# A nanobody interface on a VapB-type antitoxin

A helical tyrosine stood out in the site on this VapB-type antitoxin from Acidilobales, offering the starting nanobody both a hydrogen bond and an aromatic surface. The rest of the site included a lysine one turn away, a hydrophobic patch between helices and a short, largely polar loop. All structures and effects on binding described here were computed, and should be read as plausible estimates rather than measurements.

Target sequence: MSNKVKVRSKEIEINDEVLLKIRKYANTEMTLDELAKELNLEGWEEAYEFVKKVPAWLLRSYSQRLVH

Starting nanobody: EVQLVESGGGLVEAGGSLRLSCVASGLSLSYFDLAWFRQVPGQEREFVSHIEPFDGSTYYADSVKGRFTISRDNAKNAMYLQMNELKPDDTAVYYCAAGNVIGGLYTVPEGYKFWGQGTQVTVSS

Backbone model:
């Protein structure tokens, strides 16, 4: 299983730093524009593609922490 | 303060129809993933339906496909669930939910940040 997500021509490794940014997005009113900046993506469209591609197995180990 | 308020629940005979509404205040629904969940006492919340922001793609639990239709009206800051051909097994408290949903979390309650109080739907045989 890969900890990487491909968005267009880019690959984004889902390490601890990226997981914290995903958690912030999921638990707040953070916009896709803000997330794109956090991940150094070209715009909200790439951020949207990224969040929809996050692997489910990462989400299961992660789900208990989304409450906060 | 963010509030989601469901309405439209009630008692209906099997084969009947209801339309649930969820209206938000303190939060614009326009860019959120939106969903309906339902819960029978003593059980976990069950995924019913989800509508994506932007392209409006819809998803349904197999048990409700073809009978239920989720929709959103961004101008009214609202989401709806049209429930047709209701069955006794559809009896539950129905919750609306909104959030910045990640991947496959759209089918689990943990994927959503904001929740309504619930509205009771009771389907008599």
């Amino acid at each position: 299983m890969s900890n990487k997500v491909k968005v267009r021509s880019k690959e984004i490794e889902i390490n601890d730093e990226v997981l914290l940014k995903i958690r912030k997005y999921a638990n707040t009113e953070m916009t896709l524009d803000e997330l794109a900046k956090e991940l150094n993506l070209e715009g909200w469209e790439e951020a949207y593609e990224f969040v929809k591609k996050v692997p489910a197995w990462l989400l299961r180990s992660y789900s208990q922490r989304l409450v906060h | 303060e963010v509030q989601l308020v469901e309405s439209g629940g009630g008692l209906v005979e099997a084969g009947g129809s209801l339309r649930l509404s969820c209206v938000a205040s303190g939060l614009s629904l326009s860019y959120f993933d939106l969903a309906w969940f339902r819960q029978v006492p003593g059980q976990e919340r069950e995924f019913v339906s989800h509508i994506e922001p932007f392209d409006g793609s819809t998803y349904y639990a197999d048990s409700v496909k073809g009978r239920f239709t989720i929709s959103r009206d961004n101008a009214k800051n609202a989401m709806y669930l049209q429930m047709n051909e209701l069955k006794p097994d559809d009896t539950a408290v129905y919750y609306c939910a909104a959030g910045n949903v990640i991947g496959g979390l759209y089918t689990v309650p943990e994927g959503y940040k904001f929740w309504g109080q619930g509205t009771q739907v009771t389907v008599s045989s």

Residues were numbered sequentially along each chain, without an antibody scheme. In the starting design, CDR2 met the tyrosine, target Y48, while CDR3 covered the hydrophobic patch and reached the loop around target T28. Each trial made one or more swaps in the nanobody and was compared with the parent, the best design up to that point.

## The target loop and the lysine beside Y48

Trial 1 combined L34V, E52R and N100R. L34 in CDR1 had no persistent target contact, and E52 in CDR2 hydrogen-bonded to target Y48. N100 in CDR3 lay against target Y25 and hydrogen-bonded to the backbone of Y25, T28 and M30. Together the swaps were expected to help, and the variant became the parent.

R100 kept those contacts and added one with target E29, while R52 lay along target K52. The salt bridge to that lysine passed from binder D33 to D55. Binder K113 gained a hydrogen bond to the backbone of target N27, and binder F114 lost contact with E29. Arginine plausibly suited a loop presenting backbone carbonyls beside an acidic side chain, but no single swap could be credited.

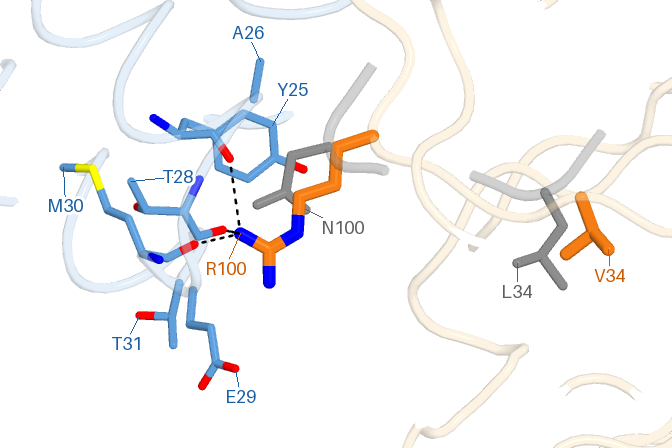
N100R and L34V are shown with target Y25, A26, T28, E29, M30 and T31, with old side chains in gray, new ones in orange and target residues in blue. Here and below, any dashes link polar atoms that lie close in one sampled model; some don't hold up in repeat predictions, and the text doesn't count them.

Trial 2 made the swap F32K in CDR1, where the phenylalanine had no lasting contact with the target. This was expected to hurt severely, and the parent was retained. The variant could not be placed reliably on the target. The contacts did not explain why, although the ring may have supported the binding loops in this parent.

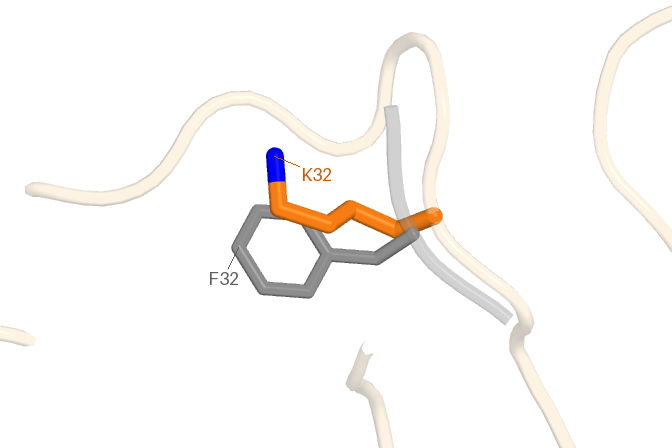
F32K is overlaid on the parent's pose, with no target residue near enough to draw.

## The CDR3 tip and the aromatic patch

Trial 3 introduced G103V at a CDR3 glycine whose backbone hydrogen-bonded to that of target V51. The swap was expected to hurt greatly and was dropped. No dependable binding geometry emerged. Pairing two backbones requires a close approach, and a branched valine probably either crowded the target or resisted the bend that glycine allowed.

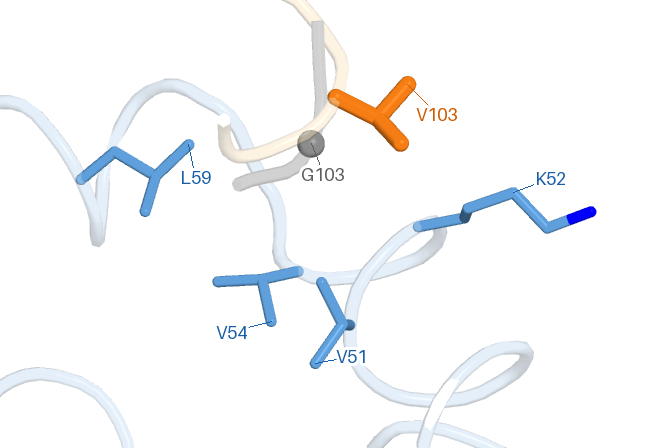
G103V is overlaid on the parent's pose beside target V51, K52, V54 and L59.

Trial 4 brought together R52L, P53L and V101W. Binder R52 rested against target K52 and P53 against target Y48, while V101 only grazed target V51. The set was expected to hurt badly, so the parent stayed. With the variant's position uncertain, its contacts could not be read. Losing the rigid proline, removing the arginine or adding a bulky ring to CDR3 could each have been responsible.

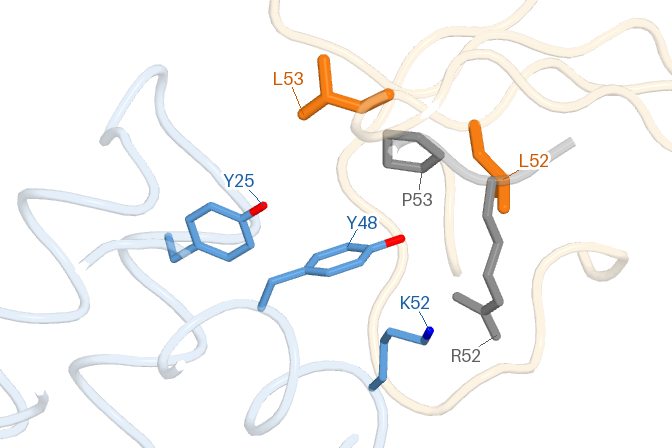
P53L and R52L are shown with target Y25, Y48 and K52.

Trial 5 combined the reversion R52E with G104N and T107Y. R52 lay along target K52, whereas G104 and T107 in CDR3 had no regular partner on the target. Little net change was expected, and none of the swaps was carried forward.

E52 recovered its hydrogen bond to target Y48, and the salt bridge with target K52 moved back from binder D55 to D33. Binder V101 gained a backbone hydrogen bond to K52, N104 brushed target A56, and Y107 found no consistent contact. The region appeared to allow alternative polar networks, though opposing effects among the swaps might also have cancelled.

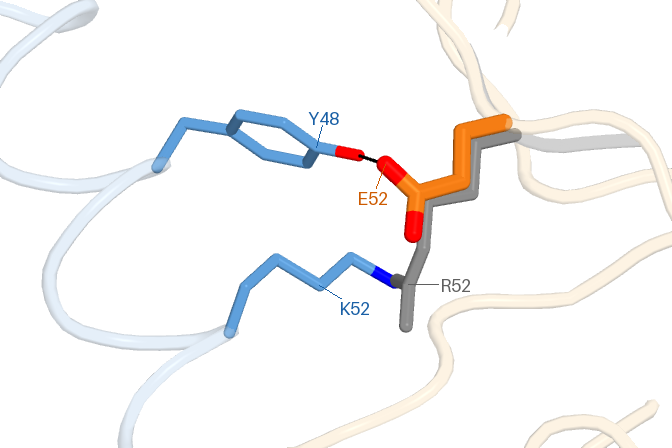
R52E is shown beside target Y48 and K52.

In trial 6, D33L was paired with F54M. Binder D33 made only slight contact with target Y48, while F54 sat on the largely aromatic patch of target L32, W44 and Y48. The pair was expected to hurt substantially and was discarded. The prediction settled on no clear complex. A flexible methionine may have been a poor substitute for a flat ring, or leucine may have disturbed the polar surroundings of position 33.

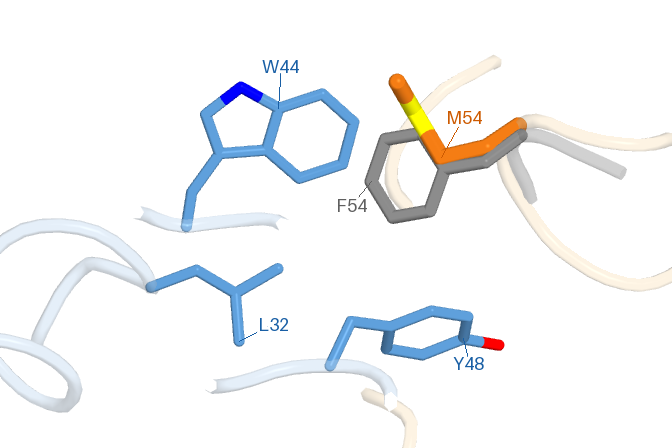
F54M is overlaid on the parent's pose with target L32, W44 and Y48.

## The hydrophobic patch and its border

Trial 7 made the swaps R52Y and I102T. R52 contacted target K52, and I102 nestled among target I22, Y25, A26, V51, V54 and L59. Expected to hurt severely, the combination was not kept. The nanobody no longer had a well-defined placement. Threonine would have put a smaller, polar side chain into nonpolar surroundings, a likely cost, although the tyrosine's share was unknown.

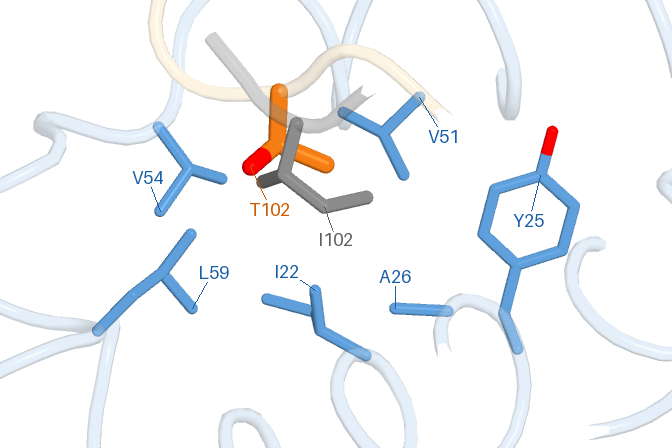
I102T is shown among target I22, Y25, A26, V51, V54 and L59.

Trial 8 changed the same isoleucine alone, with I102L, in the patch extending from target I22 to L59. The swap was expected to hurt, and isoleucine stayed. L102 preserved most of the contacts but lost target V54. Because these isomers have much the same size and hydrophobicity, the result suggested that the patch was sensitive to where the side chain branched.

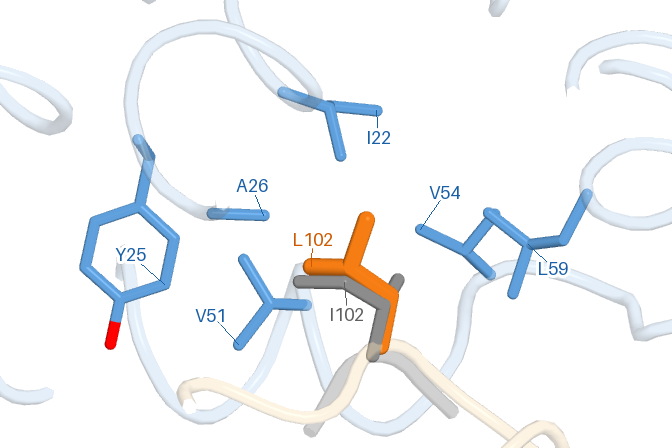
I102L is shown with target I22, Y25, A26, V51, V54 and L59.

Trial 9 combined D33Y, I102Y and G103L. In the parent, D33 skimmed target Y48, I102 occupied the hydrophobic patch, and G103 paired with the backbone of target V51. These swaps were expected to hurt heavily and were set aside. No trustworthy arrangement of the chains resulted. Enlarging adjacent residues at the CDR3 tip probably overfilled the space, in line with G103V, but D33Y could also have contributed.

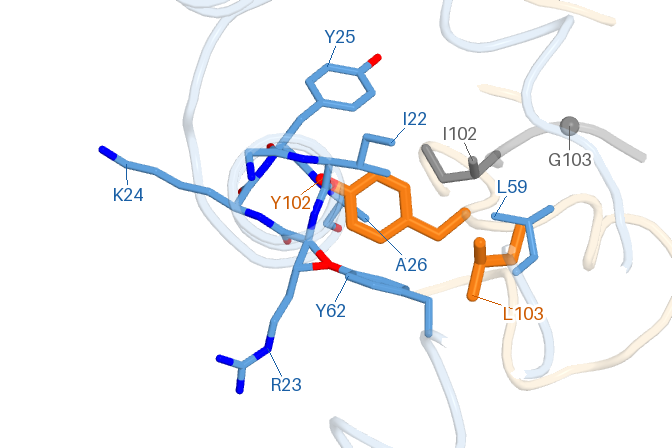
I102Y and G103L are overlaid on the parent's pose near target K21 through A26, L59 and Y62.

Trial 10 applied G104N by itself, at a glycine with no sustained target contact. This swap was expected to help and entered the parent. N104 made light contact with target A56 and L59. Such marginal contacts hardly explained the gain, and asparagine may also have restrained the loop. In hindsight, the accompanying swaps in trial 5 may have masked its benefit.

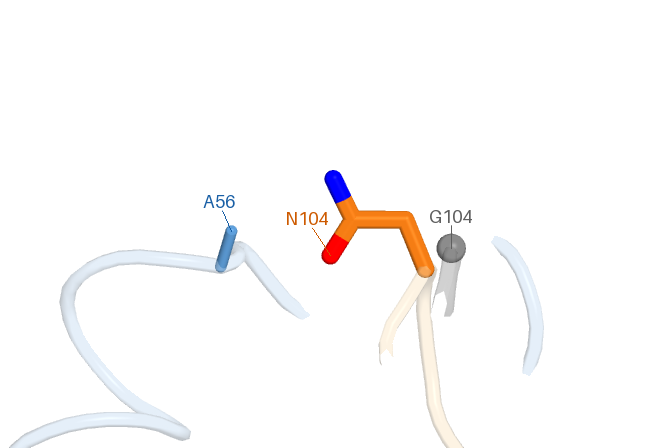
G104N is shown next to target A56.

## The charged flanks

Trial 11 introduced R52D at the CDR2 arginine lying along target K52. It was expected to hurt greatly, and arginine was retained. The complex could not be modelled with confidence. Negative charge alone was an unlikely cause, since glutamate had been accommodated at the start and in trial 5. The shorter aspartate may have failed to reach target Y48 while holding its charge near binder D33 and D55.

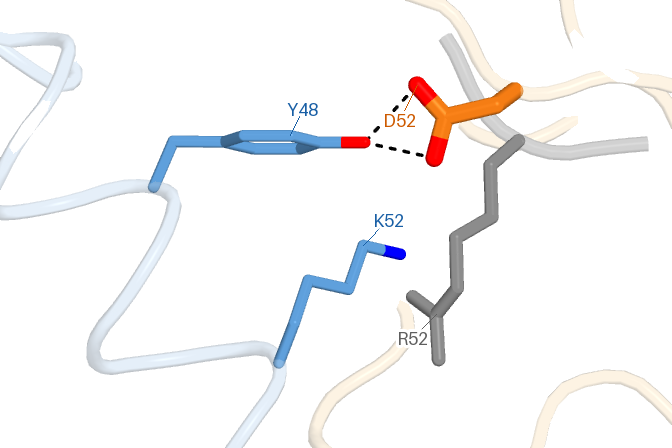
R52D is shown with target Y48 and K52.

Trial 12 paired G111S with K113R in CDR3. G111 had no stable target contact, and in this parent K113 touched target N27 only lightly. The pair was expected to help, and both swaps were carried forward.

R113 lay against target N27, hydrogen-bonded to the backbone of T28 and formed a salt bridge with E29. Its broad guanidinium group, able to serve several acceptors at once, offered the likeliest explanation. S111 gained no persistent contact, but an effect on loop shape could not be excluded.

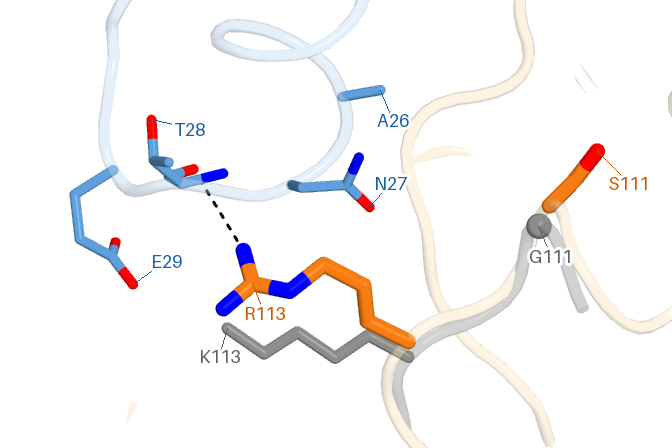
K113R and G111S are shown with target A26, N27, T28 and E29.

Trial 13 made the swap F32K in the updated parent, where F32 still lacked a regular target contact. It was expected neither to help nor to hurt appreciably, and the parent stood. K32 formed a salt bridge with target E29, binder R100 picked up contact with the same glutamate, and R113 gained a hydrogen bond to the backbone of target N27.

The new bridge may have added little because R113 already paired with E29. The contrast with trial 2 suggested that the intervening swaps, G104N, G111S and K113R, had made the modelled interface more tolerant of losing the ring.

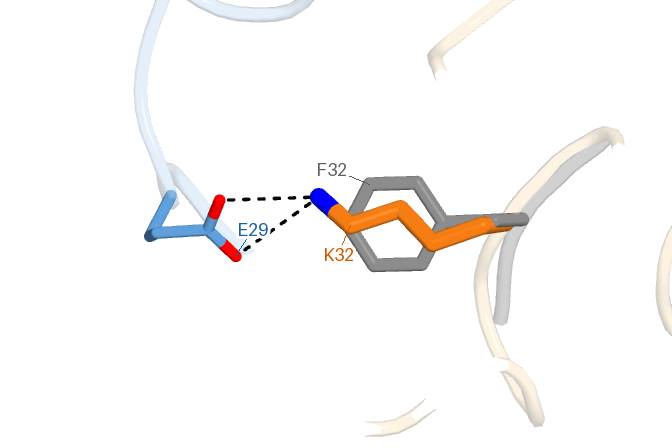
F32K is shown beside target E29.

## The CDR2 contacts and the CDR3 periphery

Trial 14 combined V34L, P53A and R100Q. V34 had no lasting target contact, and P53 rested on target Y48. R100 lay against target Y25 and A26 and hydrogen-bonded to the backbone of Y25, T28 and M30. The combination was expected to hurt badly and was not adopted. Its binding geometry was unresolved. Leucine at 34 had been accommodated at the start, so a loosened CDR2 or a poor fit of glutamine to the target loop seemed more likely causes, though neither was isolated.

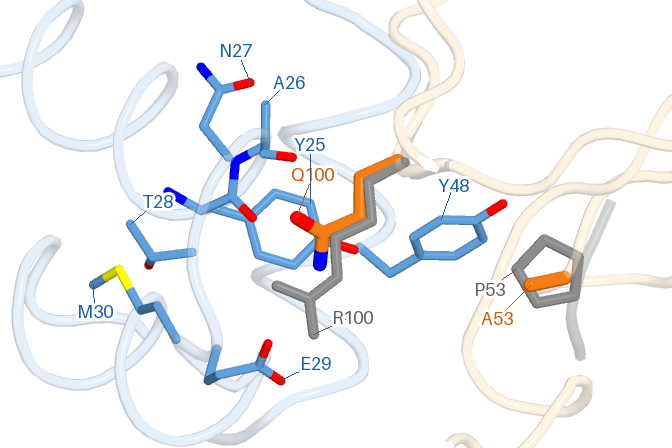
R100Q and P53A are overlaid on the parent's pose with target Y25 through M30 and Y48.

Trial 15 introduced V108L at a CDR3 valine that just reached target S63. Essentially no change was expected, and valine remained. L108 had no consistent target contact, suggesting that this position lay too far out for extra nonpolar bulk to matter.

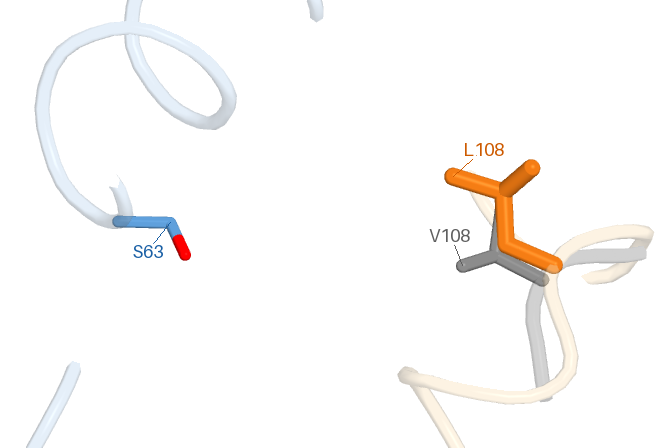
V108L is shown near target S63.

Trial 16 made the swap F54L, replacing the CDR2 ring that contacted target L32, W44 and Y48. This was expected to hurt severely, leaving the parent in place. L54 still met W44 and Y48 but no longer reached L32. Binder P53 gained a backbone hydrogen bond to target Y48, whereas R52 lost the hydrogen bond it made to Y48 in this parent, and R113 lost its bond to the target T28 backbone. The ring probably both filled the patch and helped set the nanobody's orientation, a reading also consistent with trial 6.

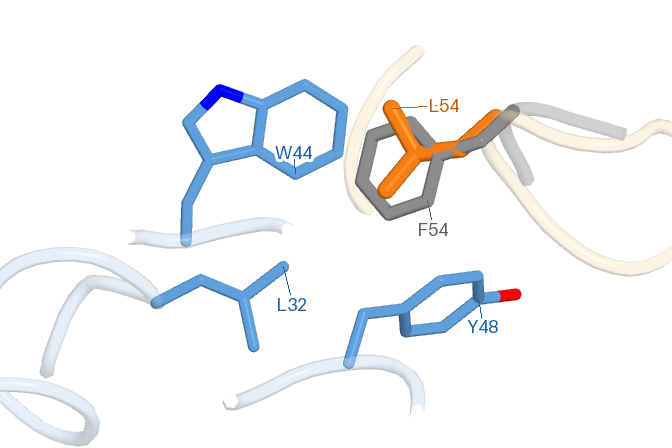
F54L is shown against target L32, W44 and Y48.

## The interface as a whole

The best design came from trial 12 and carried L34V, E52R, N100R, G104N, G111S and K113R. Together these swaps were expected to help greatly relative to the start, and the interface was predicted with confidence.

Final nanobody: EVQLVESGGGLVEAGGSLRLSCVASGLSLSYFDVAWFRQVPGQEREFVSHIRPFDGSTYYADSVKGRFTISRDNAKNAMYLQMNELKPDDTAVYYCAAGRVIGNLYTVPESYRFWGQGTQVTVSS

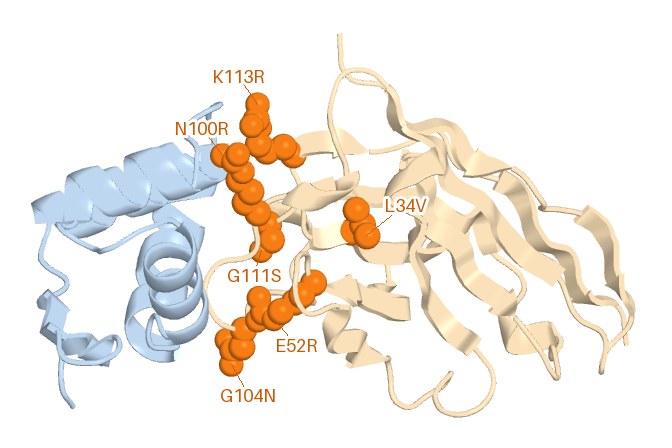
The whole final complex is shown with the target in pale blue, the binder in pale orange and the side chains that differ from the start as orange spheres.

The predictions favored a binder with closely fitted hydrophobic anchors. Isoleucine at 102 met target I22, Y25, A26, V54, L59 and Y62 in the final model, and phenylalanine at 54 covered target L32, W44 and Y48. Beside these anchors, glycine at 103 allowed backbone pairing with target V51, and proline at 53 rested on Y48. Asparagine was preferred to glycine at 104. Binder L105 and E110 touched target L59 and V67, respectively, but were never varied.

On the flanks, the favored design used arginines at 100 and 113 to hydrogen-bond to the backbone in and beside the target loop, with R113 also pairing with E29. Binder D55 supplied an acidic partner for target K52, and position 52 accommodated a long polar side chain, arginine or glutamate, able to reach Y48.

The predictions argued against leucine at either anchor, added bulk at 103 and a short acid at 52. They gave no reward for leucine at 108, and lysine at 32 was at best neutral, even when it formed a salt bridge.